# A nanobody against a Sulfolobaceae UPF0033 domain

The starting design is a 125-residue nanobody that lies across a helix and the neighbouring strands of a UPF0033 domain-containing protein from Sulfolobaceae.

Target sequence: MKIVVDLIGLCCSVPQMIVYSKLKKMKDTDLLEIIVEKNSSQDRDVINVIQHFNVYVETEFLDDKVIYRVRKMT

Starting nanobody: QVQLQESGGGLVQAGGSLRLSCAASGRTFSIFRMGWFRKAPGKEREFVAAIRWGNGRTYYADSVKGRFAFSRDNAKNTVYLQMNSLKPEDTAVYYCVASHHLNRPPSSEDGYDYWGQGTQVTVSS

Predicted structure:
Amino acid sequence: MKIVVDLIGLCCSVPQMIVYSKLKKMKDTDLLEIIVEKNSSQDRDVINVIQHFNVYVETEFLDDKVIYRVRKMT
Amino acid sequence: QVQLQESGGGLVQAGGSLRLSCAASGRTFSIFRMGWFRKAPGKEREFVAAIRWGNGRTYYADSVKGRFAFSRDNAKNTVYLQMNSLKPEDTAVYYCVASHHLNRPPSSEDGYDYWGQGTQVTVSS
């Protein structure tokens, strides 16, 4: 139930639409691993989407990427 | 890479009020939670309050519930702790905290990545 959402190279509103759809359909046992370009507009947009859901989040910072590991609150 | 600056501490009489402020700078768009802890002499550091950034939900330690109110400014990146009906037992250094995570209880010190320098609150009889 690990779902990898690699957004690297995607632009405009596509990353936030994908993340919203995945979060909306998320099951209690799912782990969403969301990969974004660090400090990019997609990073900011994805965070804004995540903030609207009642979820657990772990953040991993890499050199050029950020990984948000999201689990549903039960 | 978040920096936290507390302000608003000081000396106040018992029964009085004080408002603490905490301004965040740096990579603030990915803060998920902010909070306050306090350290009194001879005691372990204890949780005071937290606010979940996205929805504004607040959490309070039982010892301050009903007396303290945690809020955030719509101008963003700043939170406030309104402390009313202060008691000598509230005397402590108050630390602002922030996290890029929501994976620990709001009362857990381990759940916060960034800590301010602290601001002294002293409540006299």

Numbering is sequential along each chain, without an antibody scheme. CDR1 covers the target's helix from Asp43 to Gln51, CDR2 meets the loop at Phe53 and Asn54, and CDR3 follows the strand from Val57 to Phe61. All structures and shifts in binding described here come from computation, not measurement.

## CDR1 and CDR3 across helix and strand

The first variant combines S30R, H100M and R104P, and it outperforms the start in silico. Ser30 simply rested on the target's Ile47. Arg30 also forms a salt bridge with Asp43, hydrogen bonds to Asn39 and Tyr68, and packs against Phe61 and Tyr68, largely displacing the binder's Arg27 from that site. Met100 keeps the histidine's contacts with the target's Thr59 and Phe61, and position 104 makes no lasting contact either way. Arg30 is the likeliest contributor, though all three changes are carried forward.

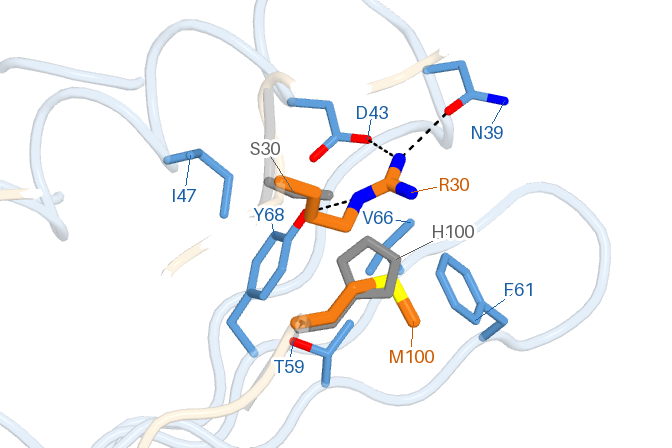
S30R and H100M near the target's Asn39, Asp43, Phe61 and Tyr68, with old side chains gray, new ones orange and target residues blue. Each close-up shows one of several predicted models, with close polar atoms joined by dashes; a bond that most other predictions lack is treated as absent in the text.

With R27T, F32I and L102F, the design underperforms the best design so far by a wide margin in silico. Thr27 loses the target's Asn39. Where Phe32 spanned the target's Ile47, Ile50, Gln51 and Val57, the smaller isoleucine reaches only Gln51. Phe102 packs against Ile50, Val57 and Tyr68, but the leucine's backbone pairing with Val57 is gone and the nanobody shifts. The blame cannot be assigned to one change.

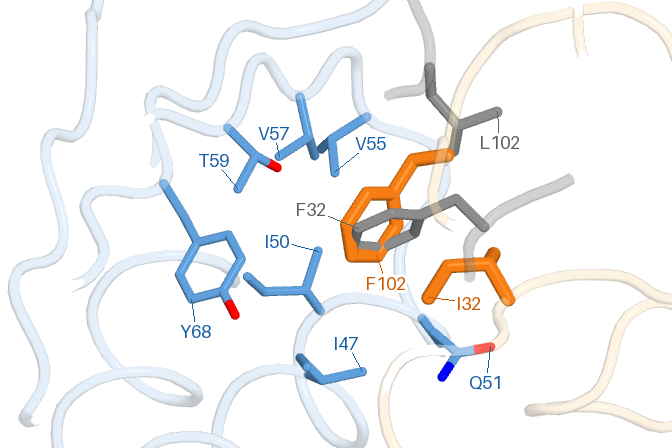
L102F and F32I among the target's Ile47, Ile50, Gln51, Val57 and Tyr68.

## CDR2 and the end of the helix

R52N, on its own, greatly underperforms in silico. Arg52 hydrogen bonds to the target's Asn54 and the backbone of Phe53, and with asparagine there the nanobody cannot be placed reliably. The shorter amide probably lacks the reach to anchor CDR2.

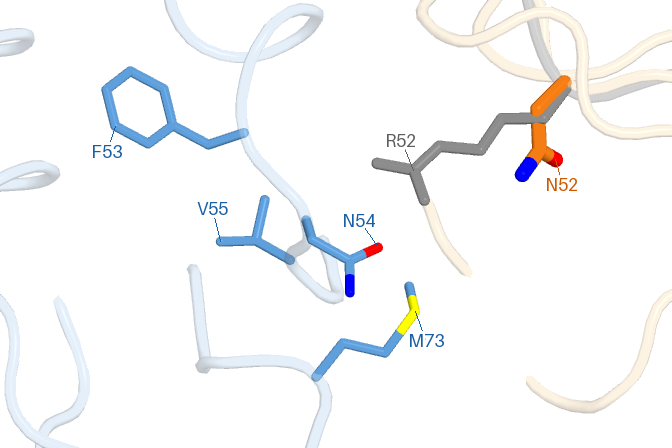
R52N, laid onto the earlier pose, beside the target's Phe53 and Asn54.

Next door, W53L also underperforms heavily in silico. Tryptophan and leucine both only graze the target's Gln51, so the contacts do not explain the loss. The large ring may support the nanobody's own loops.

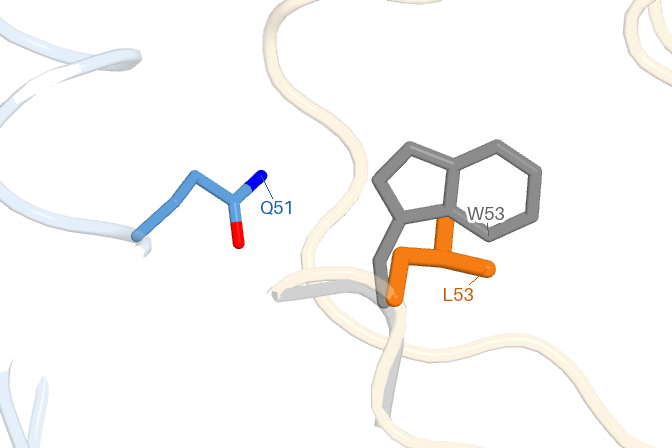
W53L beside the target's Gln51.

## The Asp43 site and the strand edge

The variant R30M underperforms the best design so far badly in silico. Methionine still lies against the target's Phe61, but gives up the salt bridge to Asp43, the hydrogen bonds to Asn39 and Tyr68, and the packing on Ile47 and Tyr68. A long side chain seems insufficient here without arginine's charged, hydrogen-bonding tip.

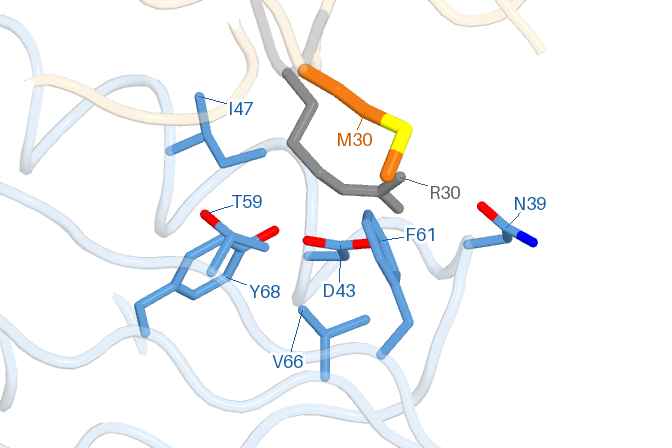
R30M near the target's Asn39, Asp43, Phe61 and Tyr68.

Together, F29W, L102R and N103R outperform the best design so far in silico. Trp29 keeps the phenylalanine's packing on the target's Asp43, Arg44 and Ile47 and extends it to Asn39. Arg102 retains the backbone pairing with Val57, adds hydrogen bonds to Gln51 and the backbones of Phe53 and Val55, and packs on Met73. Arginine suits the end of a helix, where backbone carbonyls are often exposed. At binder position 103, a hydrogen bond to the target's Glu58 becomes a salt bridge. Any of the three could contribute, and all are kept.

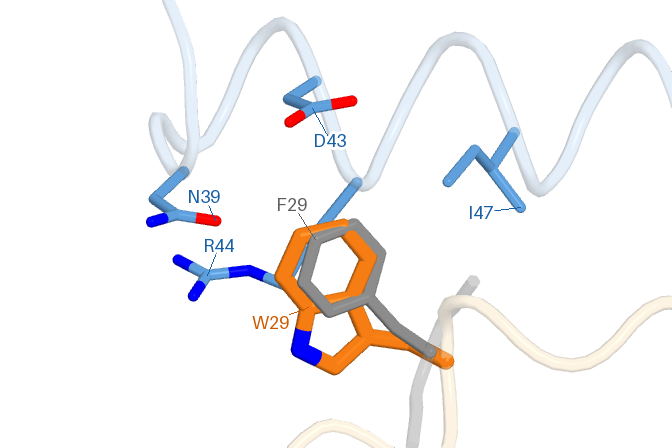
F29W against the target's Asn39, Asp43, Arg44 and Ile47.

Combining R27Q, R30M and W53S gives a variant that severely underperforms in silico. It has no dependable docked position. Both arginines that bonded to the target's Asn39 are gone, as is the salt bridge to Asp43, and the CDR2 tryptophan is replaced too. R30M was already costly alone, so the other two changes are hard to judge.

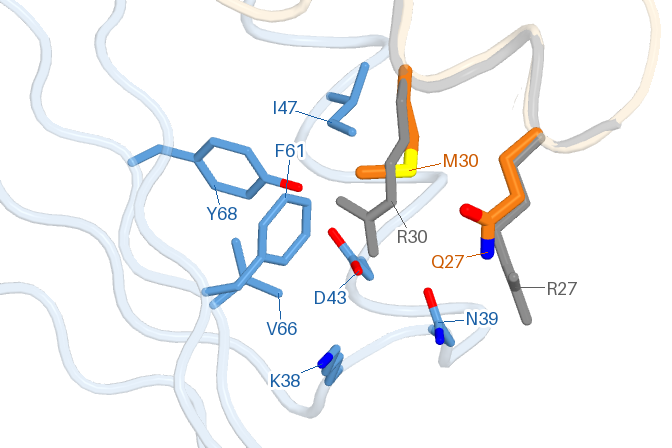
R30M and R27Q, laid onto the earlier pose, near the target's Asn39, Asp43 and Tyr68.

P104N performs about level with the best design so far in silico. Pro104 by now rests on the target's Tyr56, and asparagine keeps that contact while adding a hydrogen bond to it. The bond may only repay the cost of stripping water from the polar groups. Proline stays.

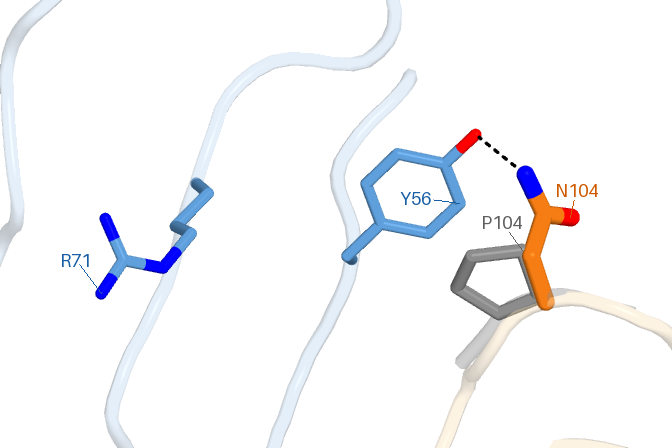
P104N near the target's Tyr56 and Arg71.

Back in CDR1, R27I underperforms by a long way in silico. Arg27 packs against the target's Asn39 and hydrogen bonds to it, whereas isoleucine makes no steady contact. Like the threonine tried earlier, it is short and branched, probably a poor way to reach this polar loop.

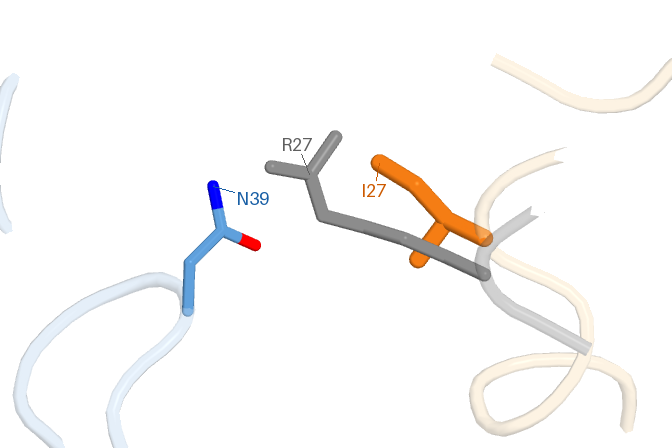
R27I beside the target's Asn39.

The single change R103Y sharply underperforms in silico. Arg103 pairs with the target's acidic Glu58, while tyrosine lies against Tyr56 and Met73 instead. The new packing apparently does not make up for the lost charge pair.

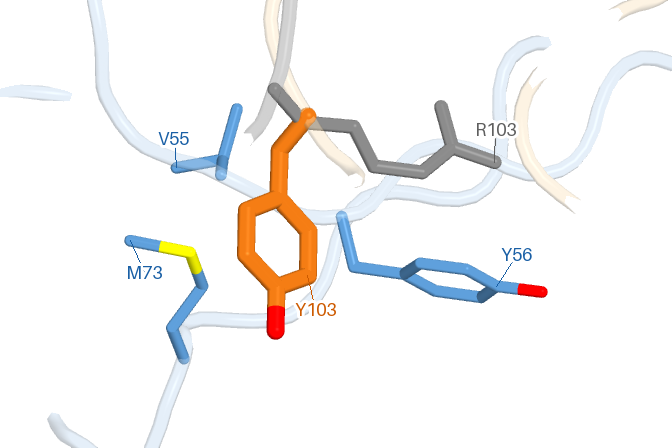
R103Y, with the old binder laid onto the new pose, near the target's Val55, Tyr56 and Met73.

## The helix face and its flanks

A variant carrying R30S, G54K and P104R greatly underperforms the best design so far in silico. Ser30 trades the arginine's network for a backbone hydrogen bond to the target's Gln51. The pose moves, and the binder's Arg27 returns to Asp43, Phe61 and Tyr68. Lys54 finds the target's Asn48, where glycine only brushed Gln51, and Arg104 loses the proline's contact with Tyr56. Arg27 seems an incomplete substitute for Arg30, although the other changes may share the cost.

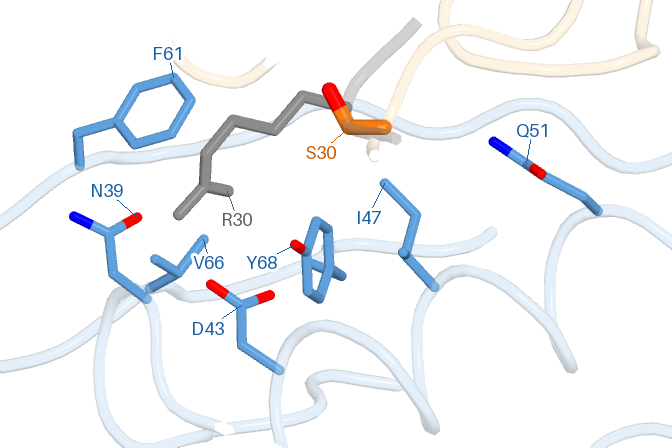
R30S near the target's Asn39, Asp43, Gln51 and Tyr68.

R30S with F32L and R102L likewise underperforms by a large margin in silico. The nanobody shifts and Arg27 again takes over the target's Asp43, while Ser30 makes no stable contact. Leu32 no longer reaches the target's Ile50. Leu102 keeps the backbone pairing with Val57 but cannot supply the arginine's side-chain hydrogen bonds. Several anchors are disturbed at once.

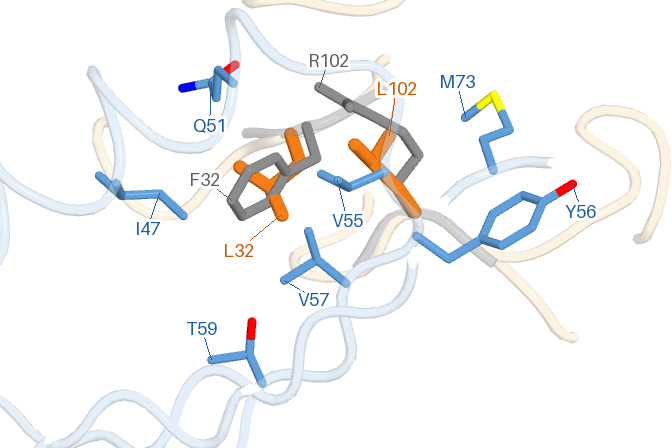
R102L and F32L near the target's Ile47, Gln51, Val55 and Val57.

In silico, R103G underperforms dramatically. The salt bridge to the target's Glu58 disappears, and the neighbouring Pro104 comes away from Tyr56. Glycine may also loosen CDR3, but the loss it shares with the tyrosine variant is the partner for Glu58.

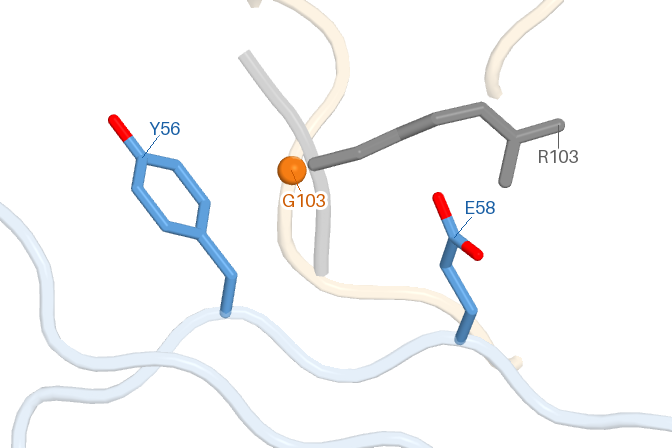
R103G near the target's Tyr56 and Glu58.

Changing position 30 alone, R30V, makes the design underperform steeply in silico. No trustworthy pose emerges. Valine has neither the length nor the charge to replace arginine among the target's Asn39, Asp43 and Tyr68, which fits the methionine and serine results.

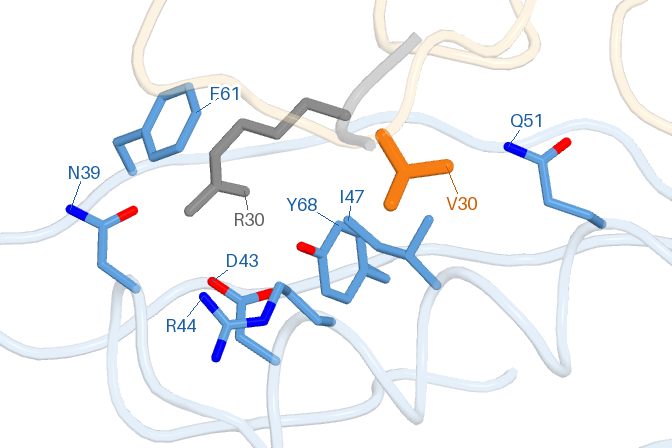
R30V, laid onto the earlier pose, near the target's Asn39, Asp43 and Tyr68.

Three serines, W29S, R52S and G54S, yield a variant that underperforms drastically in silico. Its placement is also uncertain. Serine cannot cover the target's helix as Trp29 did, and is probably too short for Arg52's bonds to Phe53 and Asn54. The effect of replacing the binder's Gly54 cannot be separated from these.

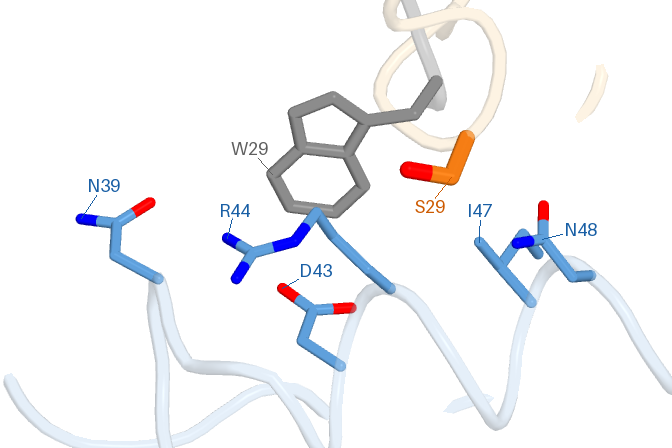
W29S near the target's Asn39, Asp43, Arg44 and Ile47.

## CDR3 and the region around Gln51

The set I31V, H101N and R102S underperforms the best design so far in silico, though less heavily. Val31 preserves the backbone hydrogen bond to the target's Gln51. Asn101 loses the histidine's hold on Thr59 and leans on Glu58. Ser102 keeps the backbone pairing with Val57 and adds a side-chain bond there, but gives up Gln51, Phe53, Val55 and Met73. New hydrogen bonds from CDR2 may cushion the loss.

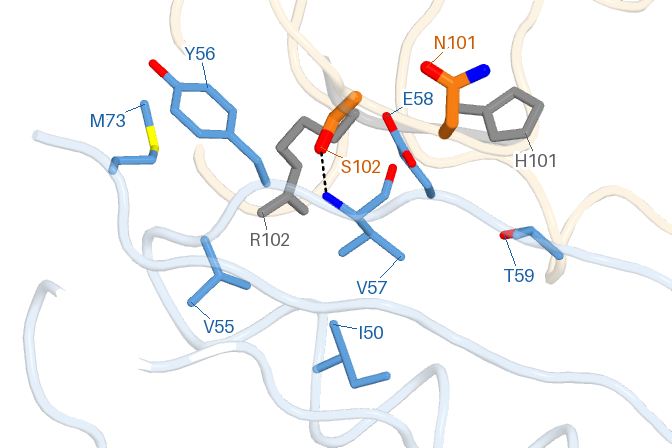
R102S and H101N along the target's Val55, Val57, Glu58 and Thr59.

G111E outperforms the best design so far in silico and is kept. Neither glycine nor glutamate makes steady contact with the target, although the binder's Gly54 regains a backbone hydrogen bond to the target's Gln51. Any benefit is presumably indirect, perhaps through the shape or charge balance of CDR3.

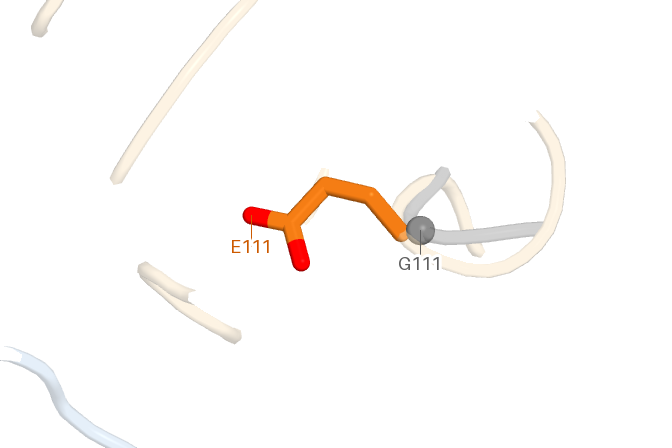
G111E, with no target residue close enough to be drawn.

With I31P, F32L and R102H, the variant underperforms the new best design by far in silico. It has no convincing pose. Proline lacks a backbone NH and could distort CDR1 where Ile31 bonds to the target's Gln51. Leucine offers less surface than Phe32, and histidine is much shorter than Arg102. Each is a plausible cause.

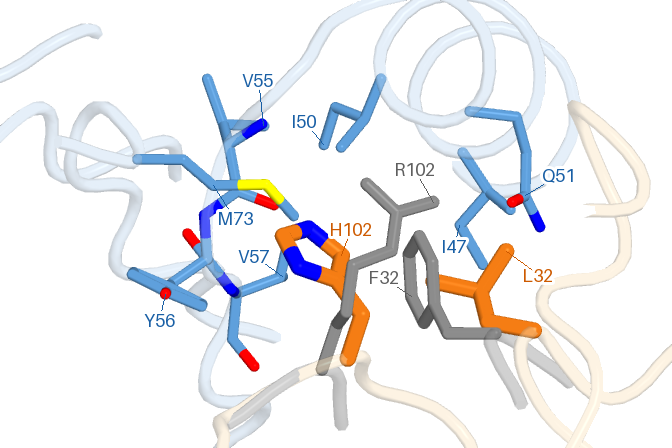
R102H and F32L, laid onto the earlier pose, near the target's Ile50, Gln51, Val55 and Val57.

## What this target wants

The best design overall carries F29W, S30R, H100M, L102R, N103R, R104P and G111E. It far outperforms the start in silico, and its interface is predicted with confidence.

Final nanobody: QVQLQESGGGLVQAGGSLRLSCAASGRTWRIFRMGWFRKAPGKEREFVAAIRWGNGRTYYADSVKGRFAFSRDNAKNTVYLQMNSLKPEDTAVYYCVASMHRRPPPSSEDEYDYWGQGTQVTVSS

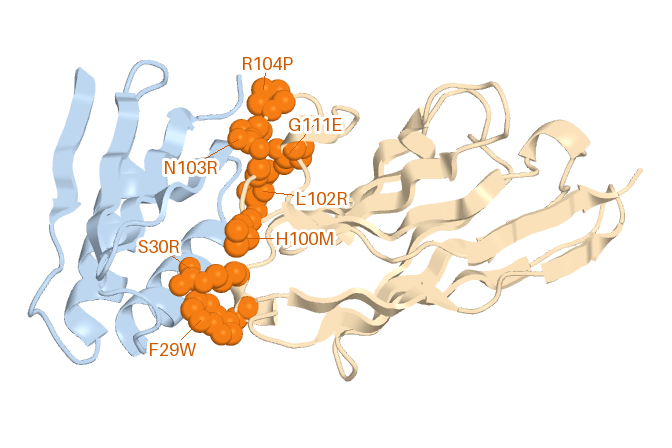
The whole final complex, with the target pale blue, the binder pale orange and side chains that differ from the start as orange spheres.

The predictions favor long, positively charged side chains around an aromatic centre. Single changes support arginine at binder position 30 for the target's Asp43, Asn39 and Tyr68, at 27 for Asn39, and at 52 for Phe53 and Asn54. They also support Arg103, although its salt bridge to Glu58 is not among the final model's steady contacts.

Evidence from combined changes favors Trp29 and Phe32 over the target's Ile47, and Arg102 reaching the end of the helix. The better models keep hydrogen bonds from binder positions 100 to 102 to the target's Val57 and Thr59, and from the backbone of Ile31 to Gln51. Position 104 accepts proline or asparagine, while Trp53 and Glu111 are favored despite little or no direct contact.

The changes to avoid, by these predictions, are shortening or neutralising the anchoring arginines, shrinking the aromatic residues, and trading polar pairings for hydrophobic packing alone.